Designing a nanobody against FlhA

The target is the flagellar biosynthesis protein FlhA from Gammaproteobacteria, part of the machinery that exports the building blocks of the flagellum. The sequence used here may represent a single domain. Its binding site combines an exposed strand, nearby hydrophobic side chains, and polar residues on the flanking helices and loops.

Target sequence: MRVALGRAIVQQWFAGQETLNVMGLDAQLEQVLVQAMNGNGAMEPGLAETLMTQAQQALERHESSGEPPVLVVQHSLRAVLSRFLRRRLRHMSVLSQAEIPDDRTLRVTTVVGGR

Starting nanobody: QVQLVESGGGSVQAGGSLRLSCAASGNTSSDYLMGWFRQAPGKEREGVAALNSRRGDTYYADSVKGRFTVSLDNAKNTVYLQMNSLKPEDTALYYCAAGKTVGRILSLHPSQYTYWGQGTQVTVSA

This is the structural model for those sequences.
Amino acid sequence: MRVALGRAIVQQWFAGQETLNVMGLDAQLEQVLVQAMNGNGAMEPGLAETLMTQAQQALERHESSGEPPVLVVQHSLRAVLSRFLRRRLRHMSVLSQAEIPDDRTLRVTTVVGGR
Amino acid sequence: QVQLVESGGGSVQAGGSLRLSCAASGNTSSDYLMGWFRQAPGKEREGVAALNSRRGDTYYADSVKGRFTVSLDNAKNTVYLQMNSLKPEDTALYYCAAGKTVGRILSLHPSQYTYWGQGTQVTVSA
Repeated sequence: MRVALGRAIVQQWFAGQETLNVMGLDAQLEQVLVQAMNGNGAMEPGLAETLMTQAQQALERHESSGEPPVLVVQHSLRAVLSRFLRRRLRHMSVLSQAEIPDDRTLRVTTVVGGR
Repeated sequence: QVQLVESGGGSVQAGGSLRLSCAASGNTSSDYLMGWFRQAPGKEREGVAALNSRRGDTYYADSVKGRFTVSLDNAKNTVYLQMNSLKPEDTALYYCAAGKTVGRILSLHPSQYTYWGQGTQVTVSA
């Protein structure tokens, strides 16, 4: 199901490109978010605000380089982050690697939460 | 946990070549993102080359493209950086890094990497 939607999103933004320039999460931030999903399931308000701010700044950098608004995250985070980020970043697409065709190479050229 | 040990640094004149090695030990899953980074005095650490160990795909910084080659010897769990046509601006402390990845990503951003070596110095004189 999500694989079909992922193919449509990839076709929309990248067409047949073999190499996809995407946004990714800071490795430590991604671990914190995964742990939050395993625990109480709620983000601390400070973490949520920081995540939104960092995502907005990363999106601005990424789009200023001519790259489409696609963030790739671990499978367990995709739906939650998509709903959360779309509250302010409505044009952002959030995918997991499973939703991207196997014949594509992913380059993380912009990092949310990175320095 | 992964442990990384760099070697192969040294001094060379401009135009010369060096090969850096990064021996990895511990949990050495075939899905690791491997990268080379460098840091010159007073500058931020920058990505030089990345290799995805699952697919063998590579990604190079523009400043080294065509001069540097990253490769992997799976049997030895060792990543190499072949540096040709070296320039004085390549002078830096070079770090090997590894990131745990699910699949086929490449990145030159240090925040995608969780394990780091201690670094090996490369000095290129004019």

Every structure and every shift in binding described here comes from computation, with no experimental measurement. Residues are numbered sequentially along each chain, without an antibody numbering scheme.

The starting nanobody engages mainly through its third complementarity-determining loop, CDR3. Binder Leu106 pairs its backbone with target Leu106 and Val108, while binder Arg104 reaches the loop around target Asp102. CDR2 adds contacts with target Asp102, Thr105 and Arg107. Each trial makes substitutions in the parent sequence, meaning the best nanobody so far, and is judged against it.

1. Methionine in place of Gln112, in CDR3, is predicted to be beneficial. The glutamine hydrogen-bonds to the backbone of target Leu25 and rests against target Val108 and Val111. Methionine gives up the bond but keeps both valine contacts, and binder Ser107 and Ser111 gain packing against the same patch. A nonpolar side chain probably suits these valines better than an amide does. Met112 joins the parent sequence.

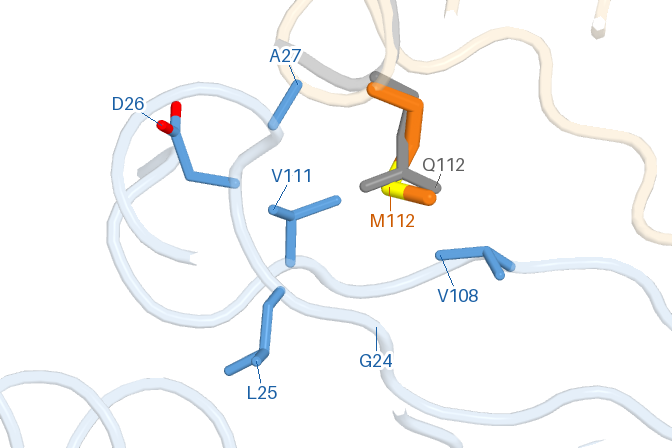
Methionine (orange) in place of Gln112 (gray), with target residues including Leu25, Val108 and Val111 in blue. Each close-up shows one of several predicted models, with close polar atoms joined by dashes; the description keeps to bonds found in a majority of the models.

2. With leucine in place of Met112, predicted affinity decreases. Both side chains lie against target Val108 and Val111, so the contacts do not explain the difference. The flexible, unbranched methionine may fit this surface more closely than a branched side chain can. Met112 stays.

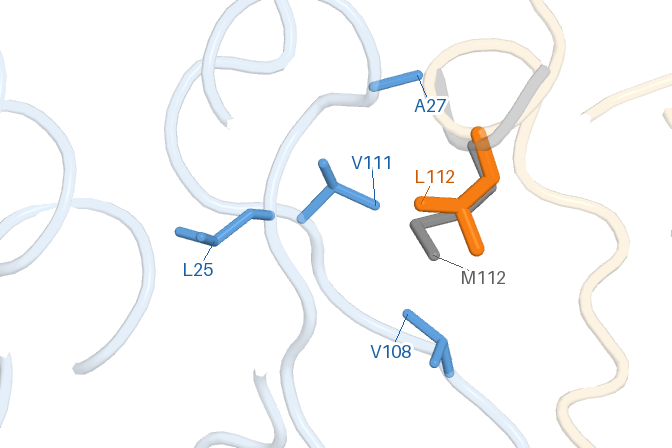
Leucine in place of Met112, beside target Leu25, Ala27, Val108 and Val111.

3. A variant with glutamate in place of Asp57 in CDR2, plus isoleucine in place of Val102 and aspartate in place of Ser107 in CDR3, is predicted to bind far worse. In the parent sequence, Asp57 grazes target Thr105, the Val102 backbone bonds to target Gln97, and Ser107 sits against target Val108, hydrogen-bonding to its backbone. The variant cannot be placed reliably on the target, so its contacts are unknown. A charge so close to that valine could be costly, but no substitution is tested alone, and none is kept.

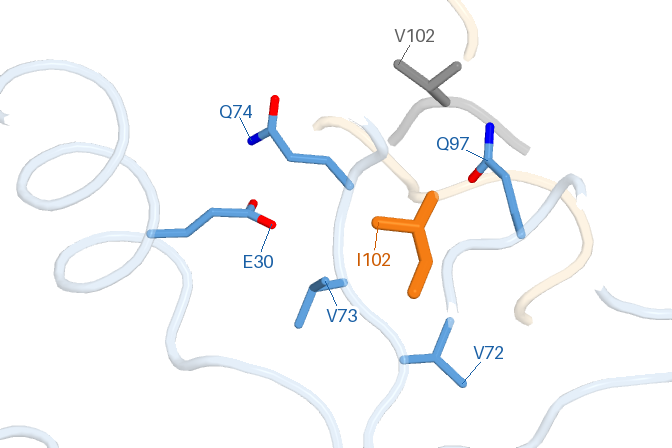
Isoleucine in place of Val102, with target Glu30, Val73, Gln74 and Gln97.

4. Glutamine in place of Arg55, threonine in place of Val102 and lysine in place of Met112 are together predicted to be deleterious. In CDR2, position 55 loses its hydrogen bond to the backbone of target Asp102, and in CDR3, Thr102 only brushes target Gln97. Lysine recovers the bond to target Leu25 but brings a charge to the valine patch. Binder Arg104 also shifts, trading its bonds to target Gln97, Ile100 and Pro101 for backbone pairing with target Leu106. Any of these changes could contribute, and the parent sequence stands.

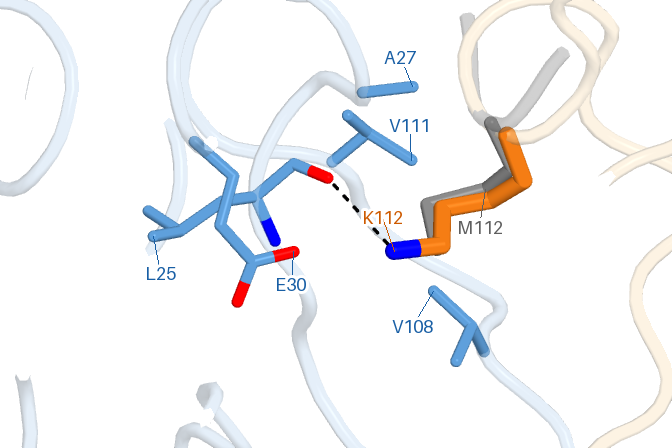
Lysine in place of Met112, near target Leu25, Val108 and Val111.

5. With glutamate in place of Gly99, asparagine in place of Met112 and aspartate in place of Thr114, all in CDR3, predicted affinity decreases sharply. Position 99 has no stable partner before or after. Asn112 bonds to the backbone of target Leu25 but leaves the valines, and Asp114 exchanges packing against target Ala27 for a hydrogen bond to target Gln31. Binder Ile105 and Ser107 also lose their hold on target Val108. The new polar bonds seem a poor exchange for the lost packing, and the variant is dropped.

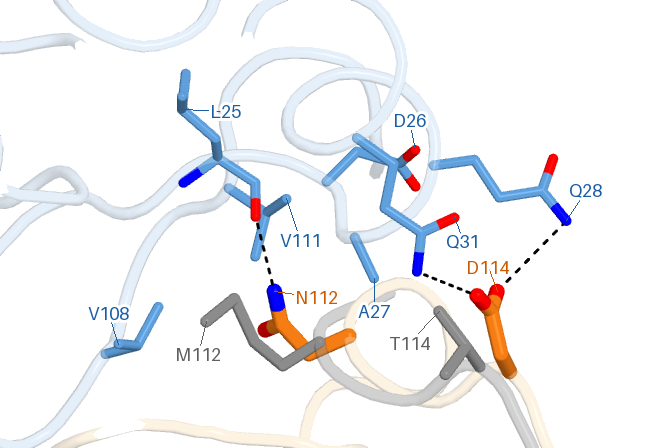
Asparagine in place of Met112 and aspartate in place of Thr114, with target Leu25, Ala27, Gln31, Val108 and Val111.

6. Aspartate in place of Tyr59, in CDR2, is predicted to be neutral. The tyrosine lies against target Arg107, whereas aspartate forms a salt bridge with it. Elsewhere, binder Ser111 loses its packing with target Asp26. Charged groups must shed water to pair, which may be why the salt bridge offers no net gain over the ring. Tyr59 is retained.

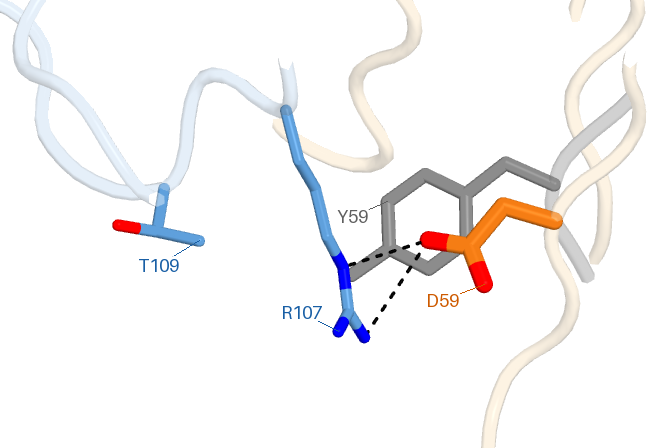
Aspartate in place of Tyr59, beside target Arg107 and Thr109.

7. Combining glutamine in place of Tyr59, leucine in place of Gly103 and arginine in place of Ser107 is predicted to be strongly deleterious. The original residues meet target Arg107, Gln97 (only lightly) and Val108, respectively, but the variant yields no trustworthy bound structure for comparison. As in trial 3, a larger, charged residue replaces Ser107, hinting that room beside the target strand is limited. The accompanying substitutions leave that uncertain, and nothing carries forward.

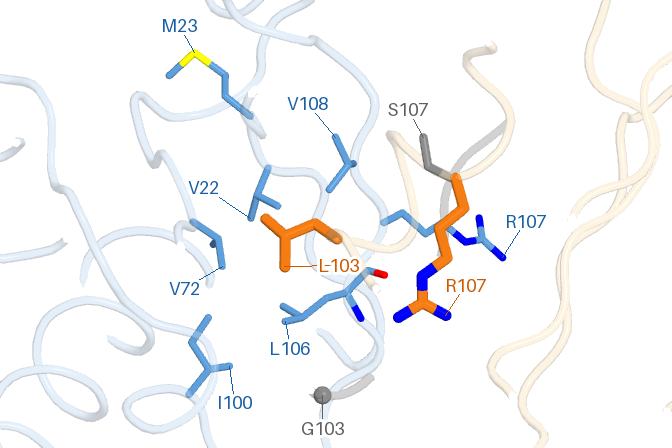
Leucine in place of Gly103 and arginine in place of Ser107, laid onto the earlier design's pose, with target Ile100, Leu106, Arg107 and Val108.

8. The nanobody with lysine in place of Arg104, asparagine in place of Ser107 and glycine in place of Thr114 is predicted to bind much worse. Binder Arg104 bonds to target Gln97 and to the backbone of target Ile100, Pro101 and Arg104, while lysine makes only a backbone pairing with target Leu106. Asn107 still touches target Val108 but lacks the serine's hydrogen bond, and Gly114 hardly reaches target Ala27. Despite some new packing elsewhere, binder Leu106 also loses its backbone bond to target Val108. The grip on both loop and strand appears to loosen, and the parent sequence is unchanged.

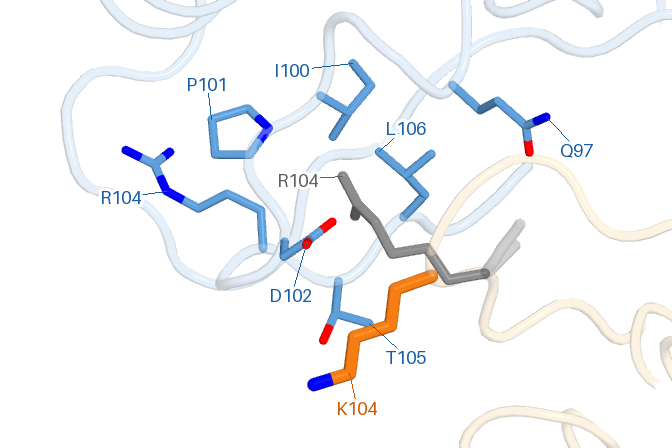
Lysine in place of binder Arg104, with target Gln97, Ile100, Pro101, Asp102 and Leu106.

9. Serine in place of Thr114 leaves predicted affinity about the same. Removing the methyl group reduces the packing against target Ala27 to a glancing touch, which suggests that this contact contributes little. The parent sequence keeps Thr114.

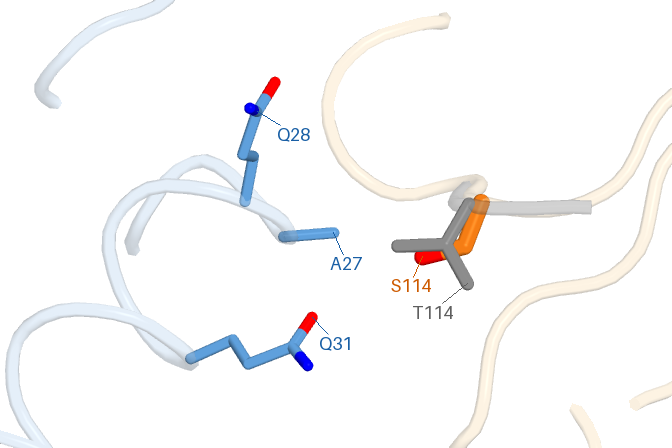
Serine in place of Thr114, near target Ala27, Gln28 and Gln31.

10. Alanine in place of Gly103 and arginine in place of His109, both in CDR3, are predicted to be neutral as a pair. Alanine settles against target Gln97, which glycine scarcely reaches. The histidine contacts target Val111 and Gly114, whereas arginine contacts target Val111 and Arg115 and bonds to the backbone of target Thr109. Binder Ser111 moves from target Val111 to target Gly114 and Arg115. These rearranged contacts bring no clear advantage, and the pair is not adopted in this trial.

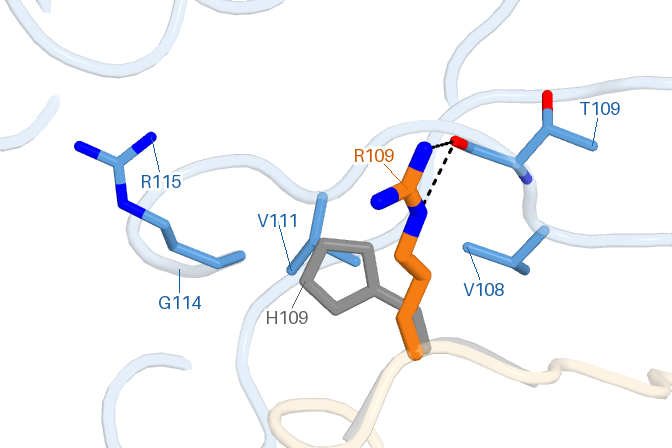
Arginine in place of His109, with target Thr109, Val111, Gly114 and Arg115.

11. On its own, alanine in place of Gly103 is predicted to be neutral. A faint contact with target Gln97 becomes a hydrogen bond from the binder's backbone. There seems to be room for a methyl group, but little reward for it in this setting. The parent sequence stays as it is.

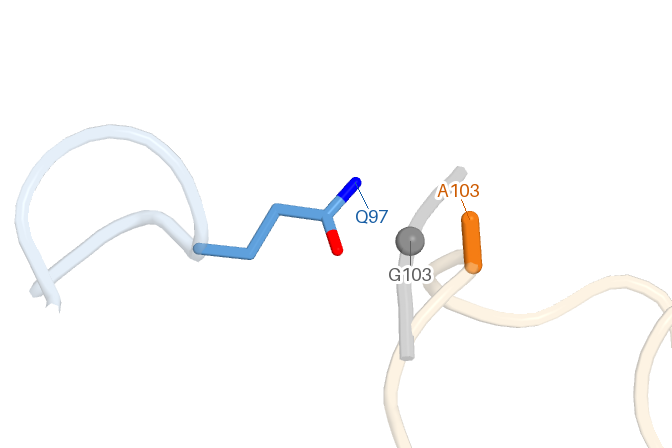
Alanine in place of Gly103, beside target Gln97.

12. Leucine in place of Val102, phenylalanine in place of Gly103 and glutamine in place of Ile105 give a variant that is predicted to bind worse. Position 102 keeps its backbone bond to target Gln97, and the phenylalanine spreads across target Glu30, Val73, Gln74 and Gln97. Gln105 retains the isoleucine's contacts with target Leu106 and Val108 but loses the one with target Gln97. An amide against hydrophobic residues may be unfavorable, or the bulky ring may strain CDR3. The variant is set aside.

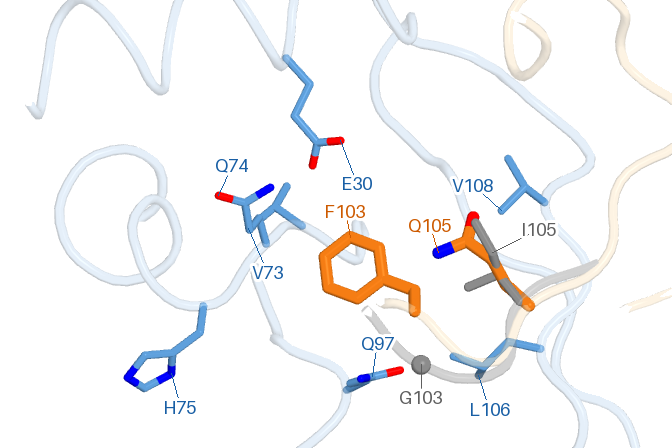
Phenylalanine in place of Gly103 and glutamine in place of Ile105, with target Glu30, Val73, Gln74, Gln97, Leu106 and Val108.

13. With glutamate in place of Gly99 and threonine in place of Val102, predicted affinity increases. Locally, little changes: Glu99 gains a slight contact with target Ala27, and Thr102 preserves the backbone bond to target Gln97. Farther away, binder Arg54 and Arg55 form salt bridges with target Asp102, and binder Asp57 closes onto target Thr105. Binder Arg104 releases its bonds to target Gln97, Ile100 and Pro101, and now bonds to target Asp102, Thr105 and Leu106. The benefit may come from this reseating, though neither substitution can be credited alone. Each appears in an earlier deleterious combination, yet both now enter the parent sequence.

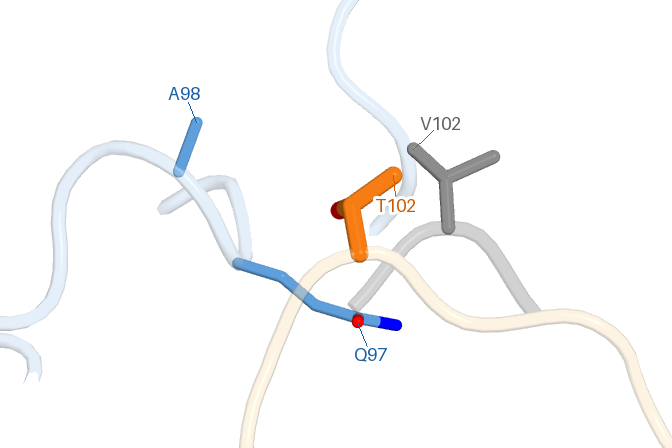
Threonine in place of Val102, beside target Gln97 and Ala98.

14. Glycine in place of Tyr59 together with lysine in place of Arg104 is predicted to be highly deleterious. Glycine abandons the contact with target Arg107. Lysine forms a salt bridge with target Asp102 and bonds to target Gln97 and Ile100, but lacks the arginine's bonds to target Thr105 and Leu106. Binder Arg54 and Arg55 lose their salt bridges, and binder Thr101 its bond to target Gln97. Keeping the positive charge may not replace arginine's broad hydrogen-bonding group, although the missing tyrosine could also matter. Neither substitution is kept.

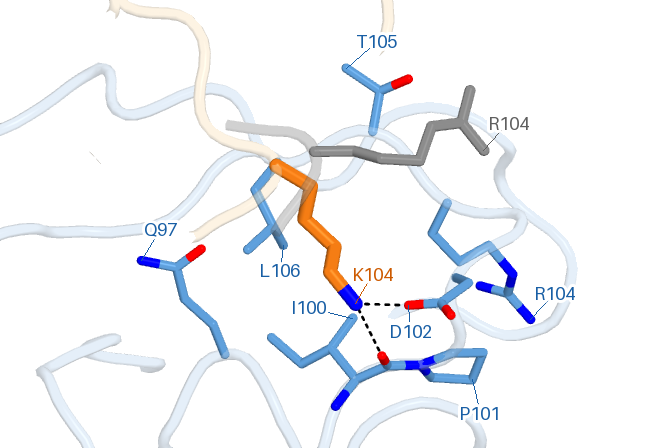
Lysine in place of binder Arg104, among target Gln97, Ile100, Asp102, Thr105 and Leu106.

15. A variant with valine in place of Thr101, alanine in place of Gly103 and arginine in place of His109 is predicted to bind better. In CDR3, Val101 gives up the threonine's hydrogen bond to target Gln97, while Ala103 keeps its backbone bond to that residue and adds packing. Arg109 holds target Val111 and exchanges target Gly114 for target Thr109 and Arg115. Binder Ser111 leaves target Asp26, meets target Gly114 and bonds to the backbone of target Arg115. Since the alanine and arginine are predicted to be neutral in trial 10, the gain may reflect the valine, the changed parent sequence, or both. All three are kept.

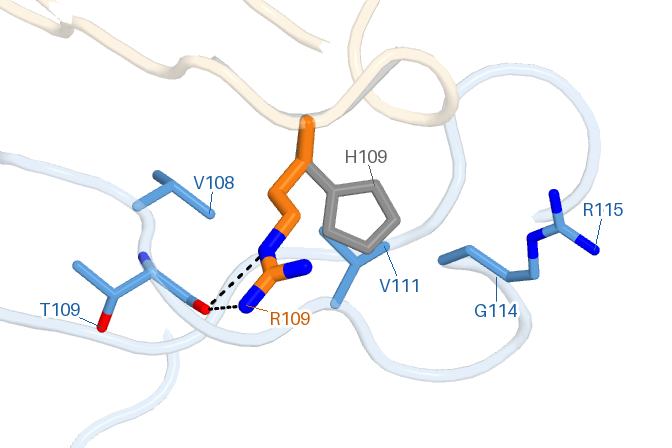
Arginine in place of His109, near target Val108, Thr109, Val111, Gly114 and Arg115.

The best design comes from trial 15 and is predicted to bind far better than the starting nanobody. It carries Glu99, Val101, Thr102, Ala103, Arg109 and Met112. Its confidently modelled interface also includes a salt bridge from binder framework residue Glu44 to target Arg115.

Final nanobody: QVQLVESGGGSVQAGGSLRLSCAASGNTSSDYLMGWFRQAPGKEREGVAALNSRRGDTYYADSVKGRFTVSLDNAKNTVYLQMNSLKPEDTALYYCAAEKVTARILSLRPSMYTYWGQGTQVTVSA

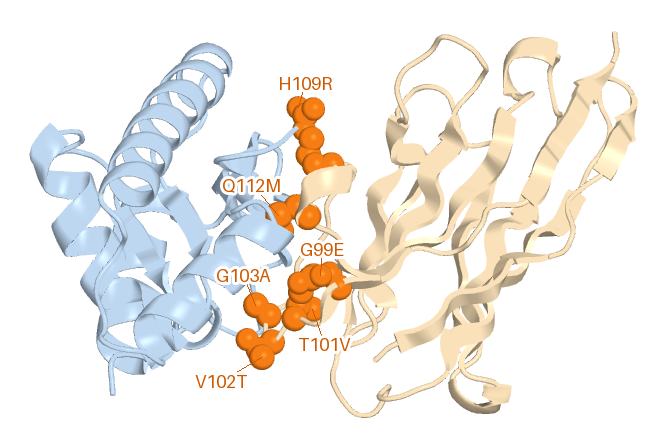
The whole final complex, with the target in pale blue, the binder in pale orange and side chains that differ from the start as orange spheres.

Against this target, the predictions favor a CDR3 that pairs with the exposed strand through binder Leu106 and covers the neighboring hydrophobic residues. Methionine is preferred at binder position 112 over both glutamine and leucine. Nonpolar Ile105, small hydrogen-bonding Ser107 and Arg104 also appear worth preserving in the binder, although that evidence comes from combined substitutions.

Around this core, the predictions favor binder arginines at 54 and 55 facing target Asp102, and the combination of Glu99, compact residues at 101 to 103 near target Gln97, and Arg109 near the end of the target chain. Binder position 59 accepts tyrosine or aspartate, and 114 accepts threonine or serine. The choices to avoid are those that accompany predicted losses: enlarging binder Ser107, putting lysine in place of binder Arg104, and surrendering packing around target Val108 for extra polar bonds.